Substitutions in an antibody Fv against FlhD

The binder covers a mostly helical surface of FlhD, a flagellar transcriptional regulator from Paraburkholderia. The site joins an N-terminal helix with a later stretch of helices and loops, where hydrophobic side chains lie among charged ones.

Target sequence: MQDRTLTKKSDSLQAIAAFNQSYLLLAQRMLAEDREQAKRALGLSDSMATRICSLTASEIEVLAESSDVICQFRVDAAPGRA

Starting antibody Fv: VH: QVQLVQSGAEVKKPGSSVKVSCKASGGSIISLMISWVRQAPGQGLEWMGWIIALFGKTNYAQKFQGRVIITADESSNTAYMELNSLKSEDTAVYYCAKYSVLKDPKEGEKTSAAIGIWGQGTMVTVSS VL: DIVLTQTPLSLPVSLGDQASISCRSSQSLLDSNGDNYLHWYLQKPGQSPKLLIYKASNRASGVPDRFSGSGSGTDFTLKISRVEAEDLGVYFCSQDVLRSPLTFGAGTKLELK

Backbone model:
Amino acid sequence: MQDRTLTKKSDSLQAIAAFNQSYLLLAQRMLAEDREQAKRALGLSDSMATRICSLTASEIEVLAESSDVICQFRVDAAPGRA
Amino acid sequence: QVQLVQSGAEVKKPGSSVKVSCKASGGSIISLMISWVRQAPGQGLEWMGWIIALFGKTNYAQKFQGRVIITADESSNTAYMELNSLKSEDTAVYYCAKYSVLKDPKEGEKTSAAIGIWGQGTMVTVSS
Amino acid sequence: DIVLTQTPLSLPVSLGDQASISCRSSQSLLDSNGDNYLHWYLQKPGQSPKLLIYKASNRASGVPDRFSGSGSGTDFTLKISRVEAEDLGVYFCSQDVLRSPLTFGAGTKLELK
Repeated sequence: MQDRTLTKKSDSLQAIAAFNQSYLLLAQRMLAEDREQAKRALGLSDSMATRICSLTASEIEVLAESSDVICQFRVDAAPGRA
Repeated sequence: QVQLVQSGAEVKKPGSSVKVSCKASGGSIISLMISWVRQAPGQGLEWMGWIIALFGKTNYAQKFQGRVIITADESSNTAYMELNSLKSEDTAVYYCAKYSVLKDPKEGEKTSAAIGIWGQGTMVTVSS
Repeated sequence: DIVLTQTPLSLPVSLGDQASISCRSSQSLLDSNGDNYLHWYLQKPGQSPKLLIYKASNRASGVPDRFSGSGSGTDFTLKISRVEAEDLGVYFCSQDVLRSPLTFGAGTKLELK
């Protein structure tokens, strides 16, 4: 019988991967259309924007498989103000 | 396409540290997910940790927590694994390896990620 | 950590034999999407490991169809329908069901009788 705890963790990792992939693809599209607006809208530093733009589709698929959501809620010290 | 080339063999004394390099070509190291795996002579494979430099994220095997530091340097396109407080049982070949996207074209857009490309290995010998 | 137990540890064969290698996991490697996070590697003498099979049953690019993987959950098998000289070496199973930690089986040495 499957370990229910392990299955729940694996399902969450799959959902995180799908979210991360959608985010990275969206970020690339926005940066290609208007880099400065995309940086403000996504809260990205210039160096991060450059790095995201350089990702290949294969790299995005691998990096999306990370164990954490790659973006976070914007708060009083919002991302991109640095 | 991406290739990983590691630094040469090293001989170290107990209590010292070693830093093995892993230079990428054909892609940027900052955009890769790199694992470090070691193999003692005549033994199996032991995962040490991984790095995703783009996100500033590392993850270490519990056995090595506190002794291993994995880093990446975008300007030299190189990942590093540093192992401190060396003991004779740390004698091993150390590998860096990247995750690869693995597709089956007949299954449409389905993809998988697994370790697919390995460096050539770096022998580290710890002896008095 | 998830323990992977390979059997046998040594498998003597003649060229042309069928070979079968087992990997048993201490916990299920199957997710709700039906994917098994179990991979097979071959390490030939003096070389780095090379990926053969990913997610239990998918052959990596360039891997001959005489290699097949099967199994689900905790029990997995790698089969070689007709062993060739280039197939000799040590076979490892590996898992990454939670992305980390990664663990490996102890290896199965495929060698000539």

HC and LC denote the binder's heavy and light chains, each numbered sequentially rather than by an antibody scheme. All structures and outcomes here come from computation, not measurement. Each design is compared with the baseline, the best design so far.

1. HC Asp104, in CDR-H3, makes no steady contact with the target. What does D104H do? Prediction: No appreciable change. Histidine finds no steady partner either, which suggests that the negative charge here matters little.

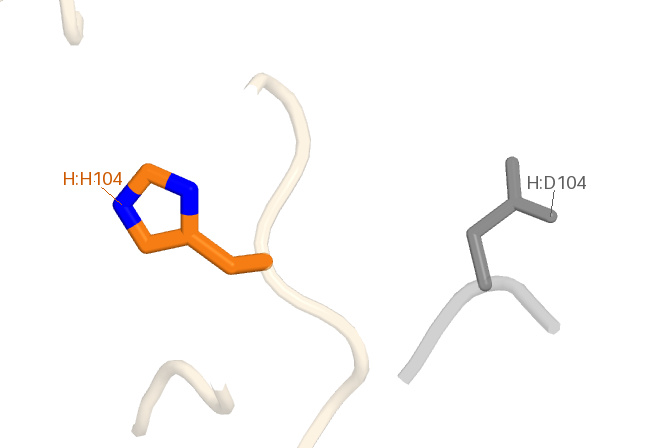
HC D104H, with the old binder overlaid on the new pose, shows the old side chain in gray and the new in orange; target residues, blue in close-ups, are too distant to appear. The close-ups each come from a single predicted structure, whose polar contacts are dashed; a bond that most other predictions lack is treated as absent in the text.

2. HC Val101, in CDR-H3, rests against target Ser58 and Glu61. How does V101H fare? Prediction: It ties with the baseline, so valine stays. Histidine keeps both contacts and adds a hydrogen bond to Glu61, whose benefit may be offset by the cost of fitting a larger ring.

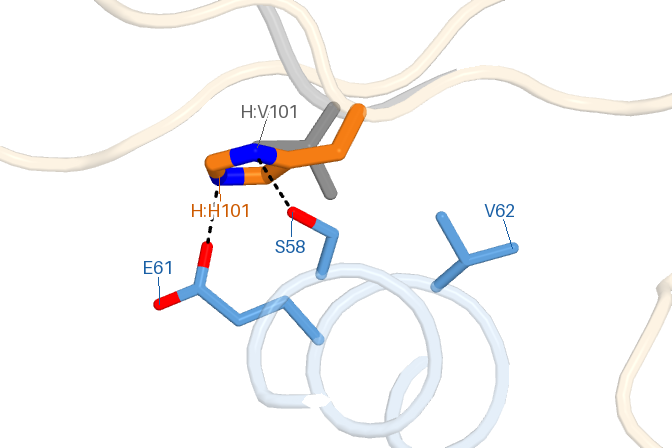
HC V101H with target Ser58, Glu61 and Val62.

3. HC Leu54, in CDR-H2, nestles against target Met48, Arg51 and Leu55. What follows from L54Q? Prediction: A large loss, and leucine is retained. The binder can no longer be placed reliably. A polar amide probably suits this patch of methionine, leucine and arginine's hydrocarbon stem poorly.

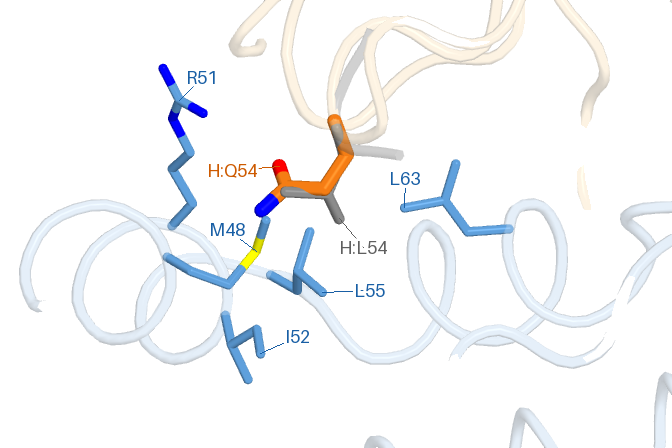
HC L54Q, overlaid on the earlier pose, with target Met48, Arg51, Ile52, Leu55 and Leu63.

4. Next in CDR-H2, HC Phe55 touches target Leu63 and Ile70. What happens with F55L? Prediction: The substitution brings a loss and is dropped. The new pose is uncertain. Leucine is still hydrophobic, but it may lack the reach and broad face of the aromatic ring.

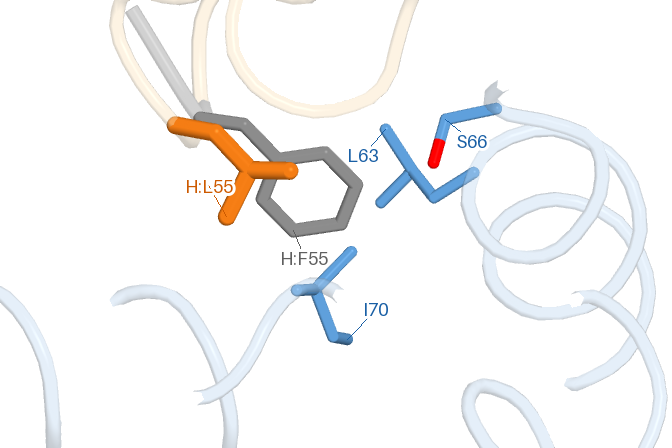
HC F55L with target Leu63, Ser66 and Ile70.

5. HC Ala113, in CDR-H3, only grazes target Val62 and Glu65. How does A113P compare? Prediction: A gain, making this design the baseline. Proline sits against both residues, its ring likely filling space that alanine's methyl group leaves open.

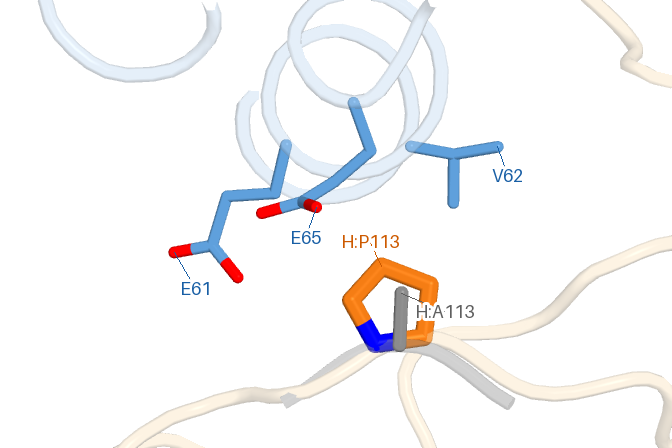
HC A113P with target Glu61, Val62 and Glu65.

6. LC Arg99, in CDR-L3, contacts target Leu13 and Ser67 and forms a salt bridge with Glu65. What does R99A do? Prediction: The loss is large, so arginine stays. No dependable pose emerges. Alanine has neither the charge for the bridge nor the length to span those contacts, and both may matter.

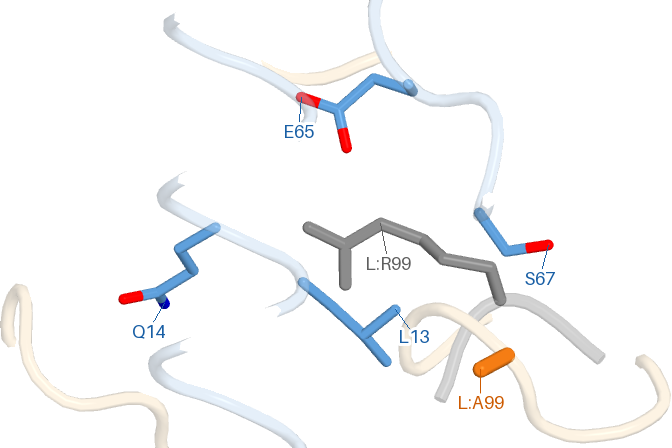
LC R99A with target Leu13, Gln14, Glu65 and Ser67.

7. HC Pro113 now lies against target Val62 and Glu65. What comes of P113V? Prediction: Valine yields a gain and enters the baseline. It touches the same two residues, so local contacts alone do not explain the result. Elsewhere, LC Gln27 meets target Leu6, and backbone hydrogen bonds link LC Ser32 to target Asp11 and LC Val97 to target Ser10, while LC Arg99 leaves target Leu13. Valine may preserve nonpolar bulk while freeing the backbone, letting the light chain settle differently.

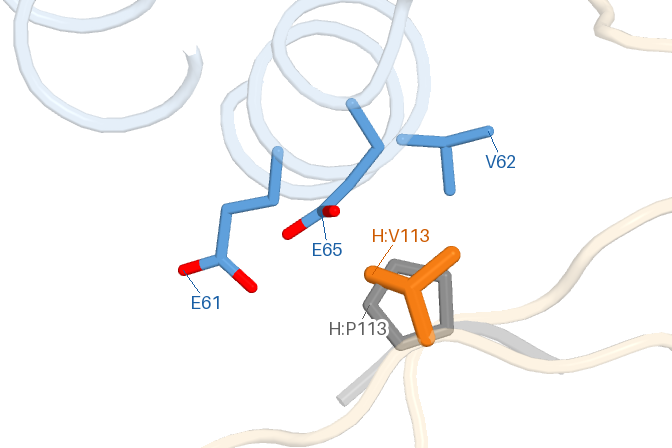
HC P113V with target Glu61, Val62 and Glu65.

8. HC Leu54 still contacts target Met48, Arg51 and Leu55. How does L54N fare? Prediction: A large loss leaves the baseline unchanged. As with glutamine, the pose is unresolved. Asparagine is close to leucine in shape, so polarity is the likelier problem for both amides.

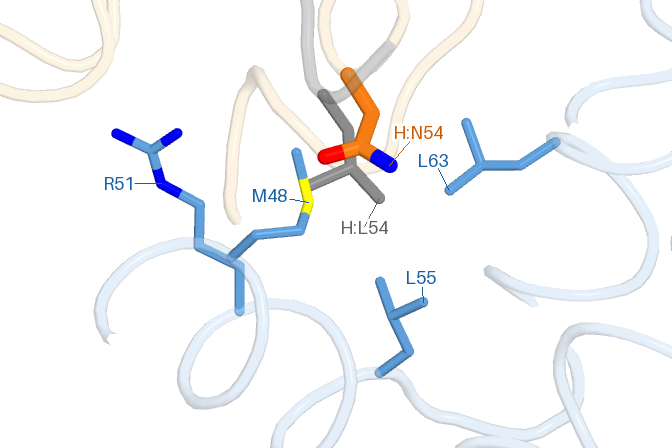
HC L54N, overlaid on the earlier pose, with target Met48, Arg51, Leu55 and Leu63.

9. HC Val101 sits against target Ser58 and Glu61. What is the effect of V101A? Prediction: A gain, and alanine is carried forward. It keeps only the Ser58 contact. Meanwhile, LC Arg99 regains target Leu13 and LC Leu98 loses target Ser10. A smaller side chain may ease crowding, though the contacts do not establish this.

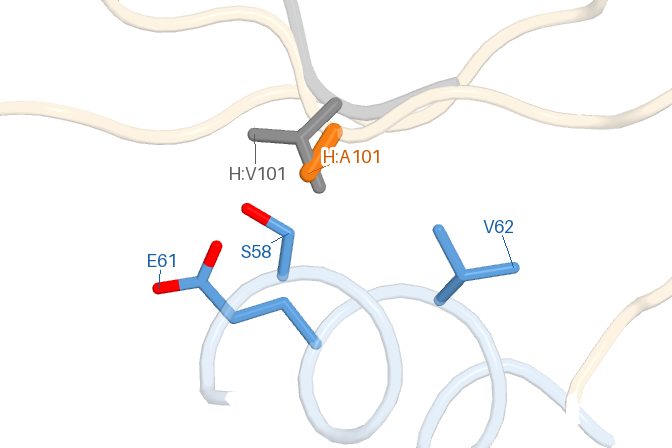
HC V101A with target Ser58, Glu61 and Val62.

10. HC Ser100, in CDR-H3, just brushes target Val62. What happens with S100P? Prediction: This design suffers a large loss and is set aside. Its placement on the target is unreliable. With so little direct contact at stake, the likely cause is loop shape: proline restricts the backbone and removes an amide hydrogen.

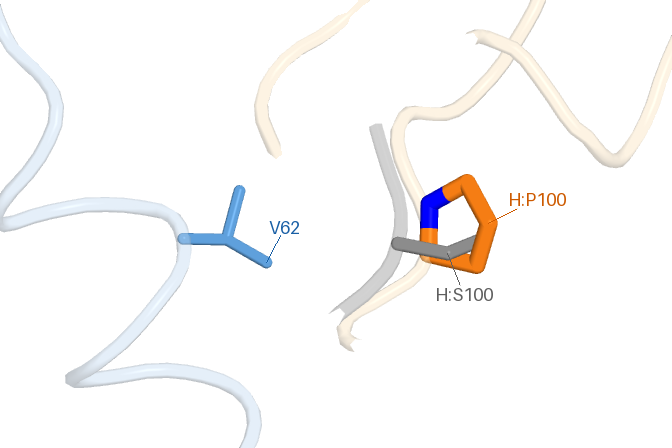
HC S100P with target Val62.

11. LC Leu30, in CDR-L1, makes glancing contact with target Thr7. How does L30N compare? Prediction: About level, so leucine remains. The asparagine residue hydrogen-bonds to Thr7, including through the backbone, while LC Arg99 trades packing against target Leu13 for Glu65. The new bonds may merely replace bonds to water.

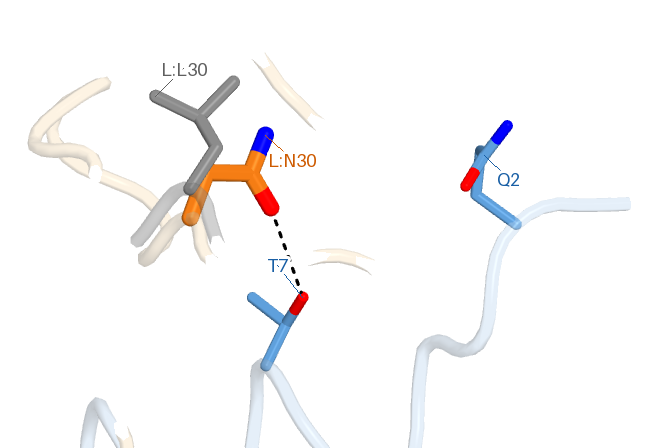
LC L30N with target Gln2 and Thr7.

12. LC Ser32, in CDR-L1, hydrogen-bonds to target Asp11. What does S32P do? Prediction: Neither gain nor loss, and the baseline holds. Proline gives up the bond but lies against target Ser10, Asp11 and Gln14, which plausibly compensates.

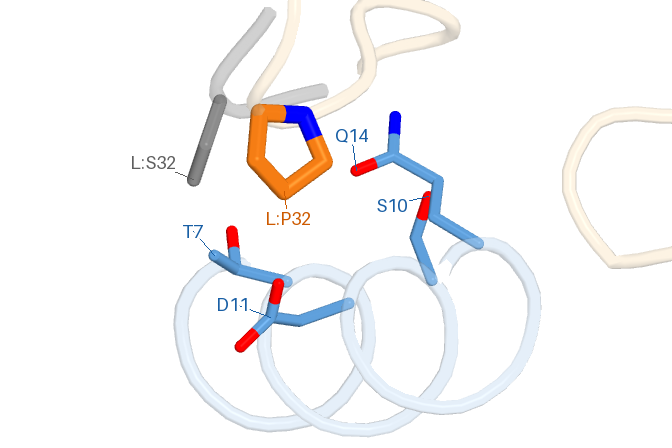
LC S32P with target Thr7, Ser10, Asp11 and Gln14.

13. LC Arg99 touches target Leu13 and pairs with the charge of Glu65. What follows from R99Y? Prediction: A loss, so arginine is kept. Tyrosine instead hydrogen-bonds to the backbone of target Ser67, the pose shifts, and LC Leu98 parts from target Leu6. Together with the alanine result, this suggests that bulk cannot fully replace the salt bridge.

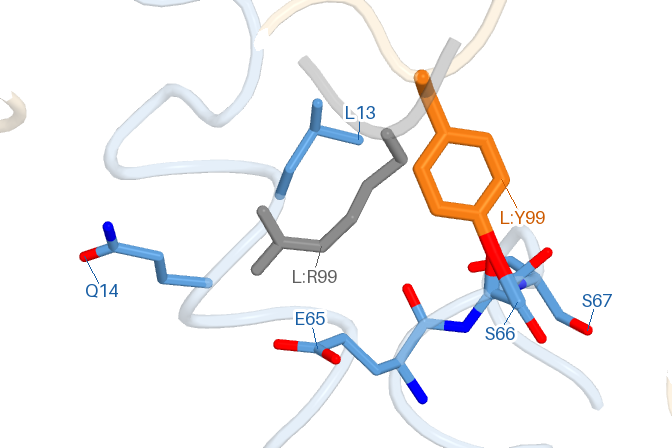
LC R99Y with target Leu13, Gln14, Glu65, Ser66 and Ser67.

14. HC Ala101 contacts target Ser58. How does A101S fare? Prediction: The two designs are comparable, and alanine stays. Serine touches target Ser58 and Glu61 and hydrogen-bonds to the latter, but HC Thr111 loses its own bond to Glu61. Added packing of LC Leu98 against target Ser10 and LC Arg99 against target Glu65 brings no net benefit. Serine is probably small enough to fit, with one bond simply exchanged for another.

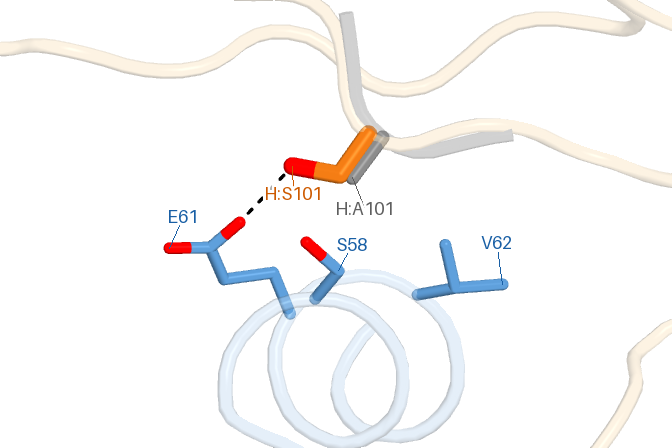
HC A101S with target Ser58, Glu61 and Val62.

15. LC Tyr37, in CDR-L1, hydrogen-bonds to target Gln14. What comes of Y37W? Prediction: Little difference, leaving tyrosine in place. Tryptophan loses the bond and only skims target Glu65, so that bond appears to contribute little.

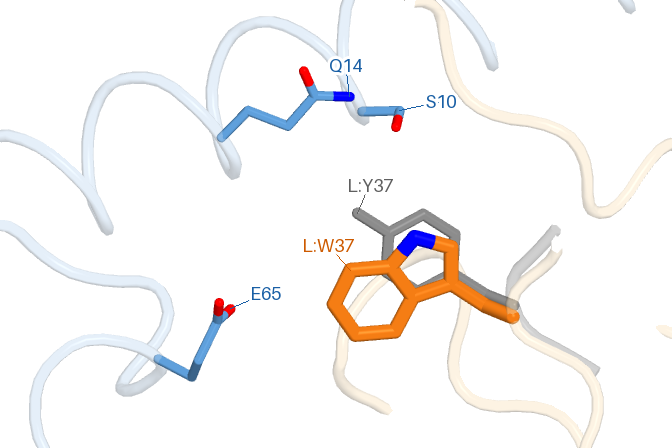
LC Y37W with target Ser10, Gln14 and Glu65.

16. LC Ser32 retains its hydrogen bond to target Asp11. What is the effect of S32K? Prediction: Essentially none, and serine stays. Lysine rests against Asp11 without forming a salt bridge, and LC Leu98 picks up target Ser10. A flexible lysine may gain little from an opposite charge that is merely nearby.

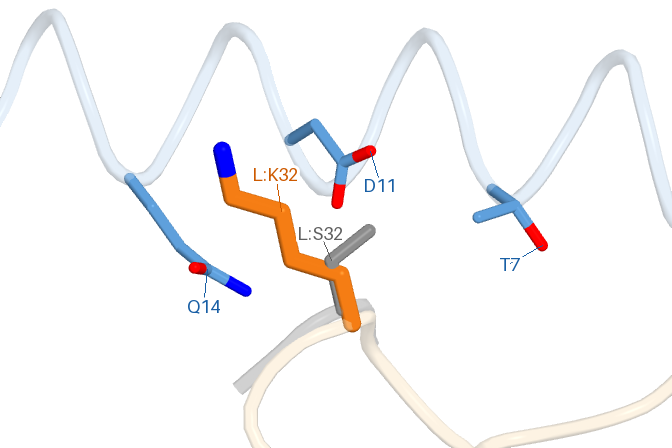
LC S32K with target Thr7, Asp11 and Gln14.

Design 9 is the best overall. It carries HC V101A and HC A113V, the latter reached by way of proline. Its predicted gain over the start is large, and its interface is modelled with moderate confidence.

Final antibody Fv: VH: QVQLVQSGAEVKKPGSSVKVSCKASGGSIISLMISWVRQAPGQGLEWMGWIIALFGKTNYAQKFQGRVIITADESSNTAYMELNSLKSEDTAVYYCAKYSALKDPKEGEKTSVAIGIWGQGTMVTVSS VL: DIVLTQTPLSLPVSLGDQASISCRSSQSLLDSNGDNYLHWYLQKPGQSPKLLIYKASNRASGVPDRFSGSGSGTDFTLKISRVEAEDLGVYFCSQDVLRSPLTFGAGTKLELK

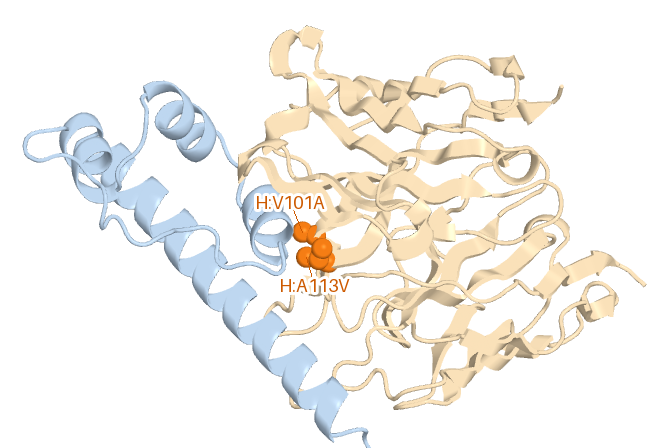
The final complex, with the target pale blue, the binder pale orange and the side chains of HC V101A and A113V as orange spheres.

The predictions favor a binder with hydrophobic side chains in CDR-H2: HC Leu54 against target Met48, Arg51 and Leu55, and the aromatic HC Phe55 against target Leu63, Ser66 and Ile70. They also favor a long, positive side chain, LC Arg99, paired with target Glu65. In CDR-H3, they prefer a small residue at HC 101, alanine or serine, beside target Ser58, and moderate nonpolar bulk at HC 113, with valine the best tried, against target Val62 and Glu65. The final model also has salt bridges from HC Lys57, Glu74 and Lys103 to target Asp68, Arg51 and Glu61, respectively, though no substitution tests their value.

The predictions argue against polar amides at HC 54, trimming HC Phe55 to leucine, proline at HC 100 and neutral replacements for LC Arg99. HC 104 and LC 30, 32 and 37 tolerate the substitutions tried, and a new hydrogen bond is not by itself enough for a predicted gain.